Variants of a nanobody against a Planctomycetota response regulator

The target is a response regulator from Planctomycetota, possibly a single domain of it: MAEPKLILIIDDDREIASTLQAVLQHAGYRVALAPNGMEGQRLIETLSPDLVITDMMMPRMGGFPVLEFIRTLAKKPRVIMITANEGGRHKAYAEMLGVDDYLRKPFPMEALVESVHRILAPLAEGEEPAPKKITRKKS

The starting nanobody, numbered sequentially like the target, is: QWQLVESGGGLVQAGGSLRLSCTASGFTFSLYYMGWYRQTAGNEREWVAFIDSEGIAIYADSVKGRFTISRDNAKNTVYLQMNSLKPEDTAVYYCAAEDENGEILSWGQGTPVTVSS

Co-folded model of the target and the binder:
């Protein structure tokens, strides 16, 4: 029997990380936490998560260096980036680095769970991978 | 003191080209992301192009295919090659240094570009 998918949450806000953990565990996923990008990078290497949910703004190693690291991996996790920032440049760079979804805080927990389900949905026999949530365009 | 000094602006006819340069001093240039922004009177600065510390470049839709950002870490310089210029590209162009979180840490003084029809 395959194990539930593993999600790594990288966020320096312990309240947010706890809340996301509780919600995603209730939804049937395994969840690990990292408090910053450096620990996040280490856990990506050691745990090989199926999905990384990373905050963009974190002390010492923010989310962009984590995405840059993920790009170097032969087997890449799927990625959701969350951020308070509104700048189109940050979203464009995250999209260039290959994120599967980009969520702006505040967001409803239902929207996160829906994105996680869609991104981690198992491939049905004969089904192509679901299209990633298309990078949001200006407009 | 961190300094960014733009140069290369000027007057050019529509369809023409300009190359902007921005020379940095006072910090370790190769560790930072760099960007180009532009501003017309009465408006906020608009992002144009971005290049990370490893040379990966991204562009605003309005300039994609016409503008190219590049960097020369040995010369502490970022460039913006602007081709197929249009009158709507008329603005003061600023370079910016950004940290790994994408926050802007320093701005240049700006270099004006005027594209005549």
């Amino acid at each position: 029997m395959a194990e539930p998918k593993l999600i790594l949450i990288i966020d320096d806000d312990r309240e947010i990380a706890s809340t996301l953990q509780a919600v995603l565990q209730h939804a049937g996923y395994r969840v690990a936490l990292a408090p910053n990008g450096m620990e996040g990078q280490r856990l990506i290497e050691t745990l090989s998560p199926d999905l990384v949910i990373t905050d963009m703004m974190m002390p010492r190693m923010g989310g962009f260096p984590v995405l840059e690291f993920i790009r170097t991996l032969a087997k890449k996790p799927r990625v959701i980036m969350i951020t308070a920032n509104e700048g189109g440049r940050h979203k464009a760079y995250a999209e260039m680095l290959g994120v599967d979804d980009y969520l702006r805080k505040p967001f409803p927990m239902e929207a996160l769970v829906e994105s996680v389900h869609r991104i981690l949905a198992p491939l049905a026999e004969g089904e192509e991978p679901a299209p990633k949530k298309i990078t949001r365009k200006k407009s | 003191q961190w300094q960014l000094v733009e140069s290369g602006g000027g007057l050019v006819q529509a369809g023409g080209s300009l190359r902007l340069s921005c020379t940095a001093s006072g910090f370790t240039f190769s560790l930072y992301y760099m960007g180009w922004y532009r501003q017309t009177a009465g408006n906020e600065r608009e992002w144009v192009a971005f290049i990370d510390s490893e040379g990966i470049a991204i562009y605003a839709d309005s300039v994609k295919g016409r503008f190219t950002i590049s960097r020369d870490n040995a010369k502490n310089t970022v460039y913006l090659q602007m081709n197929s210029l249009k009158p709507e590209d008329t603005a003061v162009y600023y370079c910016a240094a950004e940290d790994e979180n994408g926050e802007i840490l320093s701005w240049g003084q700006g270099t004006p570009v005027t594209v005549s029809s």

All structures and binding outcomes described here are computational predictions, and none comes from an assay.

The E103->L variant of the binder is predicted to engage the target about as strongly as the starting design does. E103, in CDR3, rests against target M57, whereas the leucine finds no stable partner. Neither that contact nor the negative charge appears to matter much here. The starting sequence remains the working design.

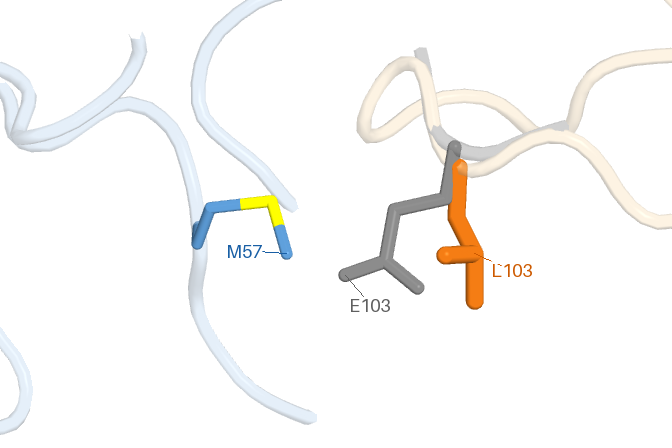
E103->L beside target M57, with the old side chain in gray, the new one in orange and the target in blue. Dashes in these pictures mark polar contacts in a single prediction; a bond that most other predictions lack is treated as absent in the text.

I56->Y, in CDR2, likely makes a poorer binder than the working design. The isoleucine makes a nonpolar contact with M96 on a target helix. The tyrosine variant cannot be placed reliably on the target, so its contacts offer no explanation, although an aromatic ring may be too bulky for this site. I56 is retained.

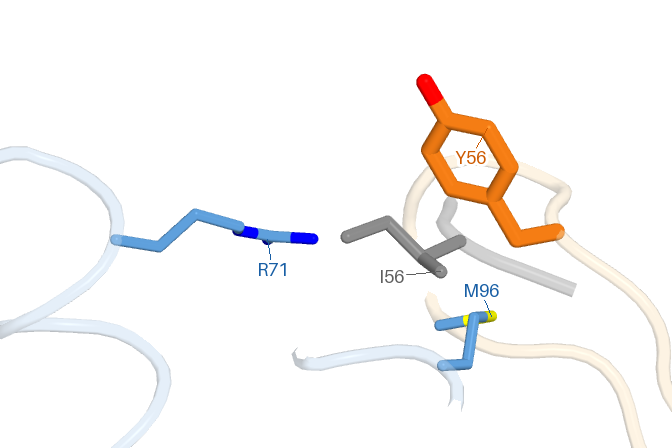
I56->Y, shown with target R71 and M96.

For E100->Y, in CDR3, the prediction is much better binding. The glutamate touches only target P65. The tyrosine keeps that contact, lies along the target loop at R60, M61 and G62, and forms a hydrogen bond to the R60 backbone. Elsewhere, binder Y33 meets target F64, binder Y37 meets target R89, and binder N101 bonds to the backbone of target M58, while binder F50 loses touch with R89. An uncharged side chain plausibly suits this patch of proline and loop backbone better than a carboxylate, which is costly to withdraw from water. The variant becomes the working design.

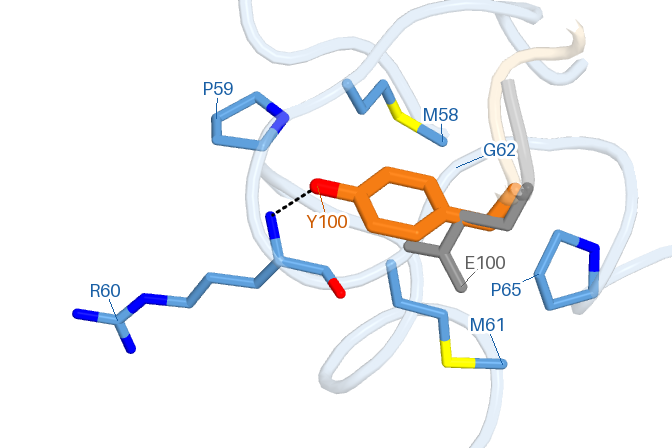
E100->Y, shown with target M58, P59, R60, M61, G62 and P65.

With Y33->R + Y100->G, predicted binding drops. Y33, in CDR1, lies against target F64, E68 and Y93 and hydrogen-bonds to E68. The arginine forms a salt bridge with E68 but gives up the ring's packing. Glycine at position 100, having no side chain, only grazes the target around G62 and P65. Binder I56 gains a contact with target R71, and binder E98 no longer packs against target R89. Lost packing at either edited position could account for the decline, and neither edit is kept.

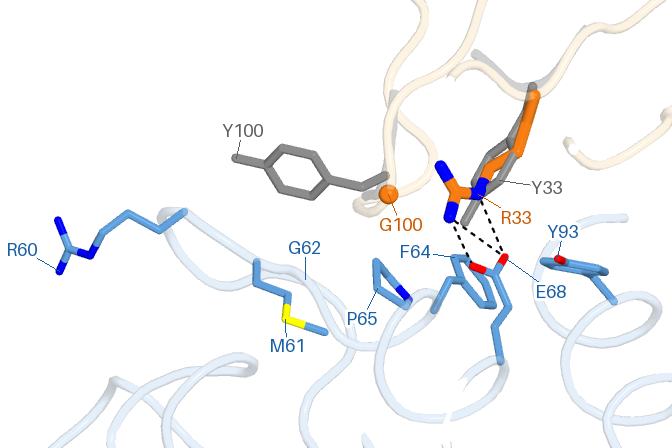
Y33->R + Y100->G, shown with target R60, M61, G62, F64, P65, E68 and Y93.

The I56->L + Y100->T variant is expected to engage the target more strongly than the working design does. Leucine at position 56 meets target M96 just as isoleucine does. Threonine at position 100 still touches target P65, but lacks the tyrosine's packing along R60, M61 and G62 and its hydrogen bond to R60. The contacts therefore do not explain the gain, and this variant alone cannot assign it to either edit. Both are carried into the working design.

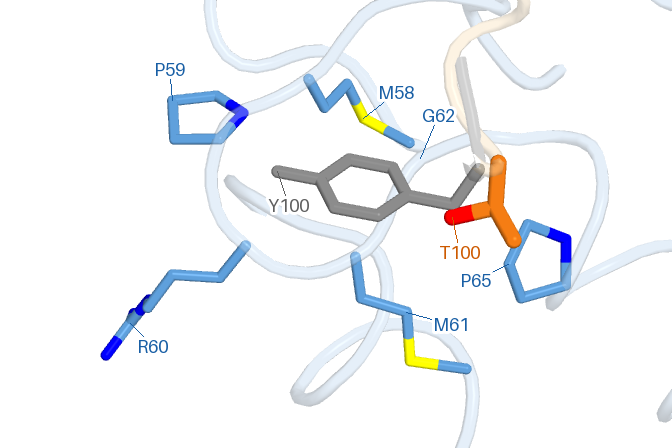
Y100->T, shown with target M58, P59, R60, M61, G62 and P65.

G102->M, in CDR3, likely gives a better binder than the working design. The glycine interacts only through its backbone, which hydrogen-bonds to target R89 and H90. Methionine preserves those bonds and adds a side chain that settles among target F64, R89, H90 and Y93. A flexible thioether packs well against aromatic rings, and filling this space probably underlies the gain. Binder T100 also acquires a hydrogen bond to the backbone of target G62, although binder Y33 loses its packing with F64, and binder Y37 and E98 lose theirs with R89. M102 joins the working design.

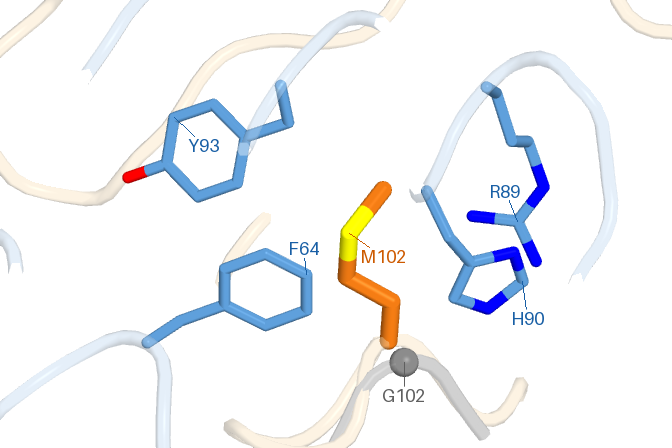
G102->M, shown with target F64, R89, H90 and Y93.

For M102->L, the prediction is worse binding. Leucine reaches the same target residues, F64, R89, H90 and Y93, and keeps the backbone hydrogen bond to R89, but the bond to H90 is lost. Since both side chains are nonpolar and similar in size, shape may be the difference: branched leucine could fit less easily without displacing the binder's backbone. The working design keeps M102.

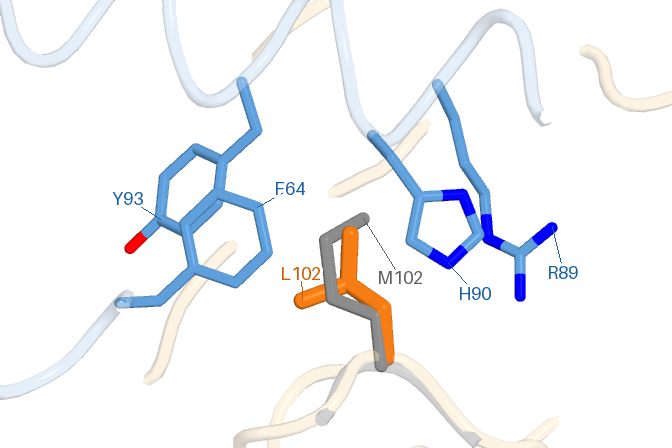
M102->L, shown with target F64, R89, H90 and Y93.

Given M102->T, computed binding falls steeply. Threonine touches target F64 and H90, hydrogen-bonds to H90 and retains the backbone bond to R89, but it lacks methionine's packing against R89 and Y93. The neighboring bonds from binder T100 and N101 to the target backbone at G62 and M58 also disappear. A short, polar, beta-branched residue seems to underfill the site and may unsettle the rest of CDR3. The edit is discarded.

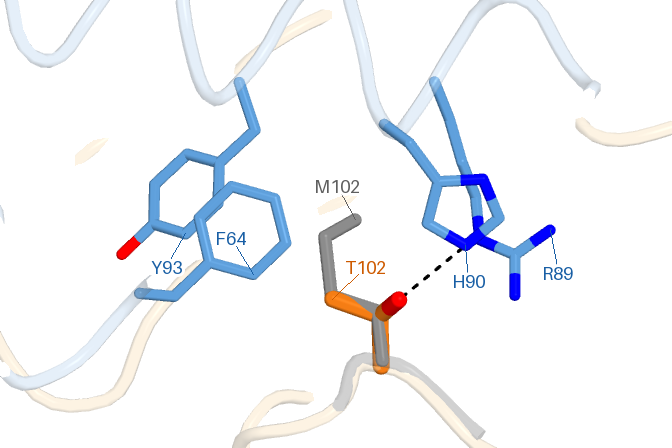
M102->T, shown with target F64, R89, H90 and Y93.

The M102->L + E103->I variant is predicted to engage the target less strongly than the working design does. Leucine again keeps the packing partners of methionine while losing the backbone bond to target H90, and isoleucine takes over the glutamate's contact with target M57. Binder T100 and N101 lose their bonds to the target backbone. Because M102->L is unfavorable by itself, it may be enough to explain the result, and the nonpolar residue at position 103 does not rescue it. Neither edit is adopted.

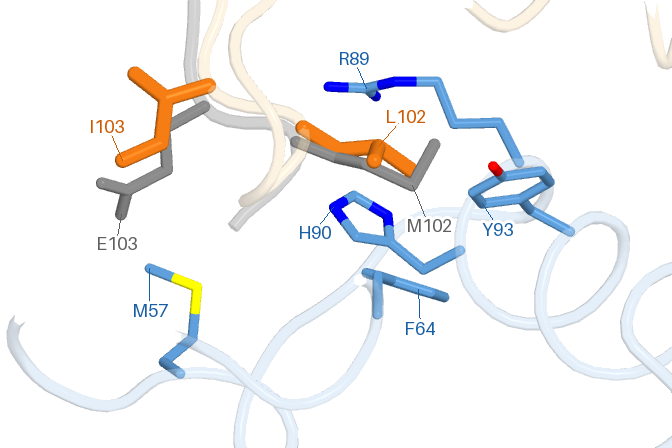
M102->L + E103->I, shown with target M57, F64, R89, H90 and Y93.

N101->I, in CDR3, likely yields a poorer binder than the working design. The asparagine both leans on target M57 and hydrogen-bonds to the backbone of target M58. Isoleucine keeps the M57 contact but has no polar side-chain group to make the bond. Binder T100 also loses its bond to target G62, and binder E103 parts from M57. The amide may thus help align CDR3 with the target loop, and N101 stays.

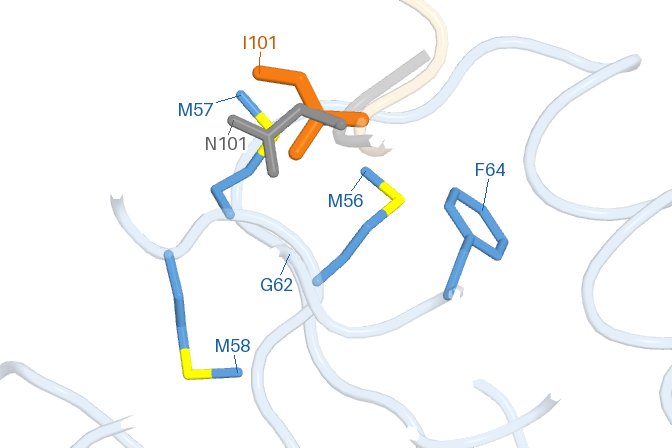
N101->I, shown with target M56, M57, M58, G62 and F64.

For E98->Q, in CDR3, the expected result is worse binding. The glutamate forms a salt bridge with target R89, whereas glutamine, similar in size but neutral, hardly contacts it. Binder N101 also exchanges its bond to the backbone of target M58 for one between its own backbone and target H90. An edit that changes shape so little points to the negative charge as the useful feature. E98 is retained.

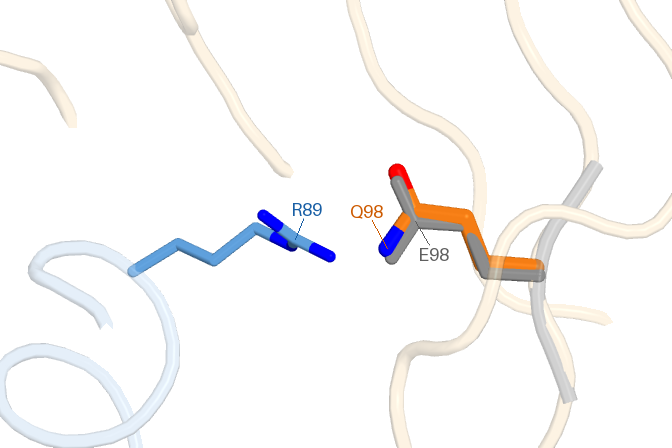
E98->Q, shown with target R89.

With I58->Q, in CDR2, modelled binding drops sharply. The isoleucine sits against R89, A92, Y93 and M96, along one face of a target helix. Glutamine keeps Y93 and M96 but loses R89 and A92. This largely nonpolar surface appears to favor a compact hydrophobic side chain over an amide that finds no hydrogen-bond partner there. The working design keeps I58.

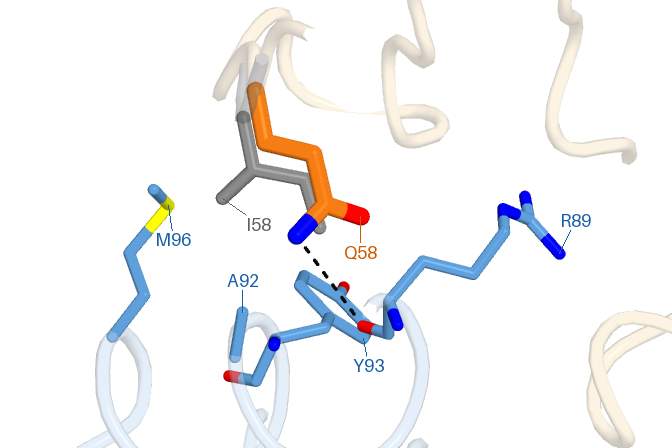
I58->Q, shown with target R89, A92, Y93 and M96.

The F50->L + D52->L variant is predicted to engage the target far less strongly than the working design does. Both original CDR2 residues lie against target Y93, and D52 also hydrogen-bonds to it, despite sitting near the like charge of target E68. The variant has no dependable bound structure, so its contacts cannot be compared. Any relief of charge repulsion is presumably outweighed by loss of the aromatic ring, the hydrogen bond or both. The pair is set aside.

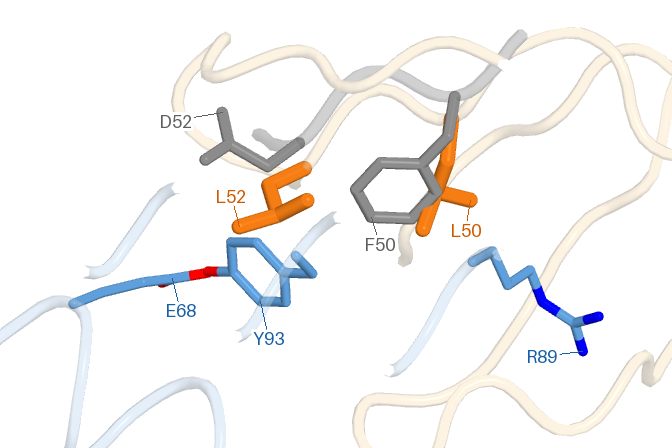
F50->L + D52->L, shown with target E68, R89 and Y93.

Y33->F likely makes a poorer binder than the working design. Phenylalanine lacks only the tyrosine hydroxyl and still meets target Y93, but both the hydrogen bond and the packing with target E68 are gone. Binder T100 and N101 lose their bonds to the target backbone as well. Together with the earlier variant carrying arginine here, this suggests that position 33 is best served by a ring and a polar tip together. Y33 stays.

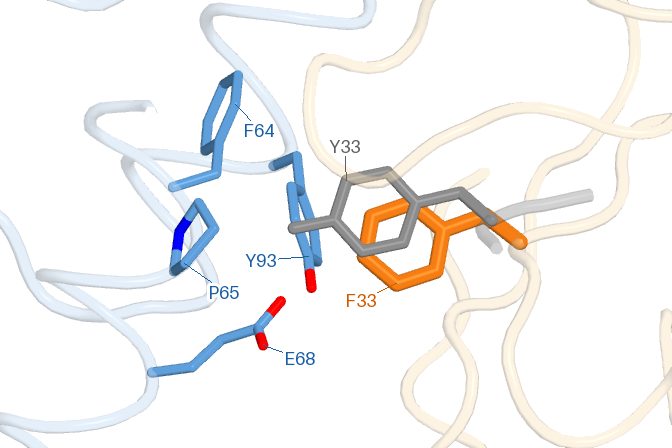
Y33->F, shown with target F64, P65, E68 and Y93.

For L56->I, which restores the starting residue, the prediction is essentially no change in binding. Either isomer rests against target M96, so the site seems indifferent to where the side chain branches. This suggests that Y100->T supplies the gain in the earlier I56->L + Y100->T variant, although the present comparison is made with M102 in place. The working design keeps L56.

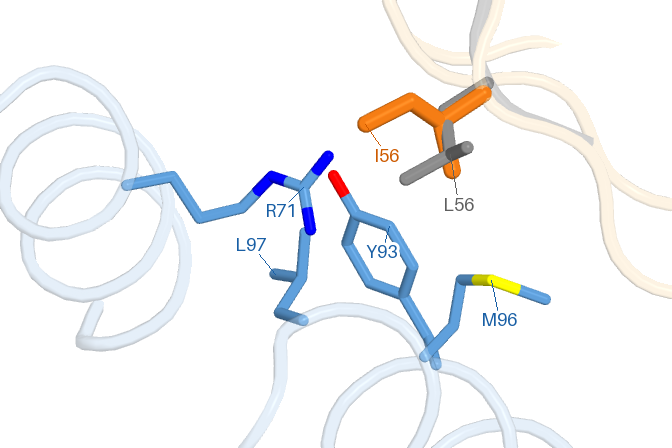
L56->I, shown with target R71, Y93, M96 and L97.

Given D52->M + M102->Y, predicted binding drops a long way. Methionine at position 52 touches target M96 in place of the aspartate's packing and hydrogen bond with Y93. Tyrosine at position 102 lies against target F64, E68, Y93, M96 and L97, bonds to E68 and keeps the backbone bond to R89, but leaves H90. The binder shifts on the target: its W47 meets target A92, its F50 meets M96 and its E98 bonds to Y93. Meanwhile, binder Y33 separates from Y93, and binder T100 from target G62 and P65. The large ring may not fit the original arrangement, or losing D52 may loosen it, and the two effects cannot be separated. Neither edit is kept.

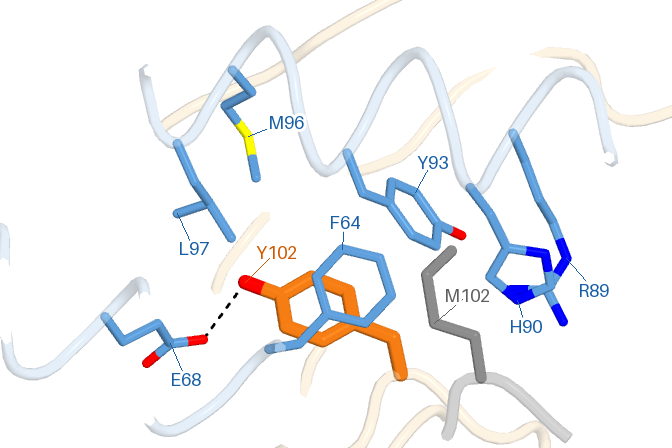
M102->Y, shown with target F64, E68, R89, H90, Y93, M96 and L97.

The best design overall carries I56->L + E100->T + G102->M and is predicted to bind far better than the starting design, with a confidently modelled interface. Its sequence is: QWQLVESGGGLVQAGGSLRLSCTASGFTFSLYYMGWYRQTAGNEREWVAFIDSEGLAIYADSVKGRFTISRDNAKNTVYLQMNSLKPEDTAVYYCAAEDTNMEILSWGQGTPVTVSS

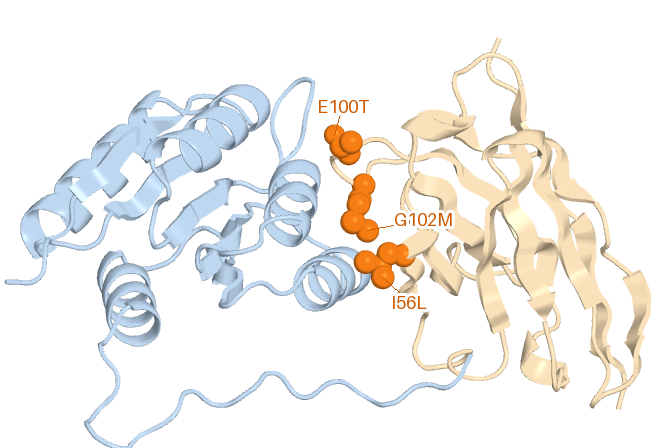
The whole final complex, with the target in pale blue, the binder in pale orange and the side chains that differ from the start as orange spheres.

Against this target, the predictions favor a binder that covers the helical surface around target Y93 with nonpolar side chains and secures it with specific polar bonds. At binder position 102 they favor flexible, unbranched methionine, placed among target F64, R89, H90 and Y93. Binder position 58 calls for a hydrophobic residue such as isoleucine, and position 56 accepts leucine or isoleucine against target M96. The favored polar contacts are the hydroxyl of binder Y33 with target E68, the charge of binder E98 with target R89, and the amide of binder N101 with the backbone of target M58. Binder position 100 does better with an uncharged side chain against target P65, threonine in the best design, while position 103 tolerates leucine. Binder F50 and D52, both against target Y93, are best left in place, though neither is tested alone.

The predictions disfavor leucine and especially threonine at binder position 102, glutamine at 58, tyrosine at 56, glutamate at 100, and removal of the hydroxyl, charge or amide at 33, 98 or 101, respectively. Arginine at 33, glycine at 100 and tyrosine at 102 also warrant caution, although each appears only alongside another edit.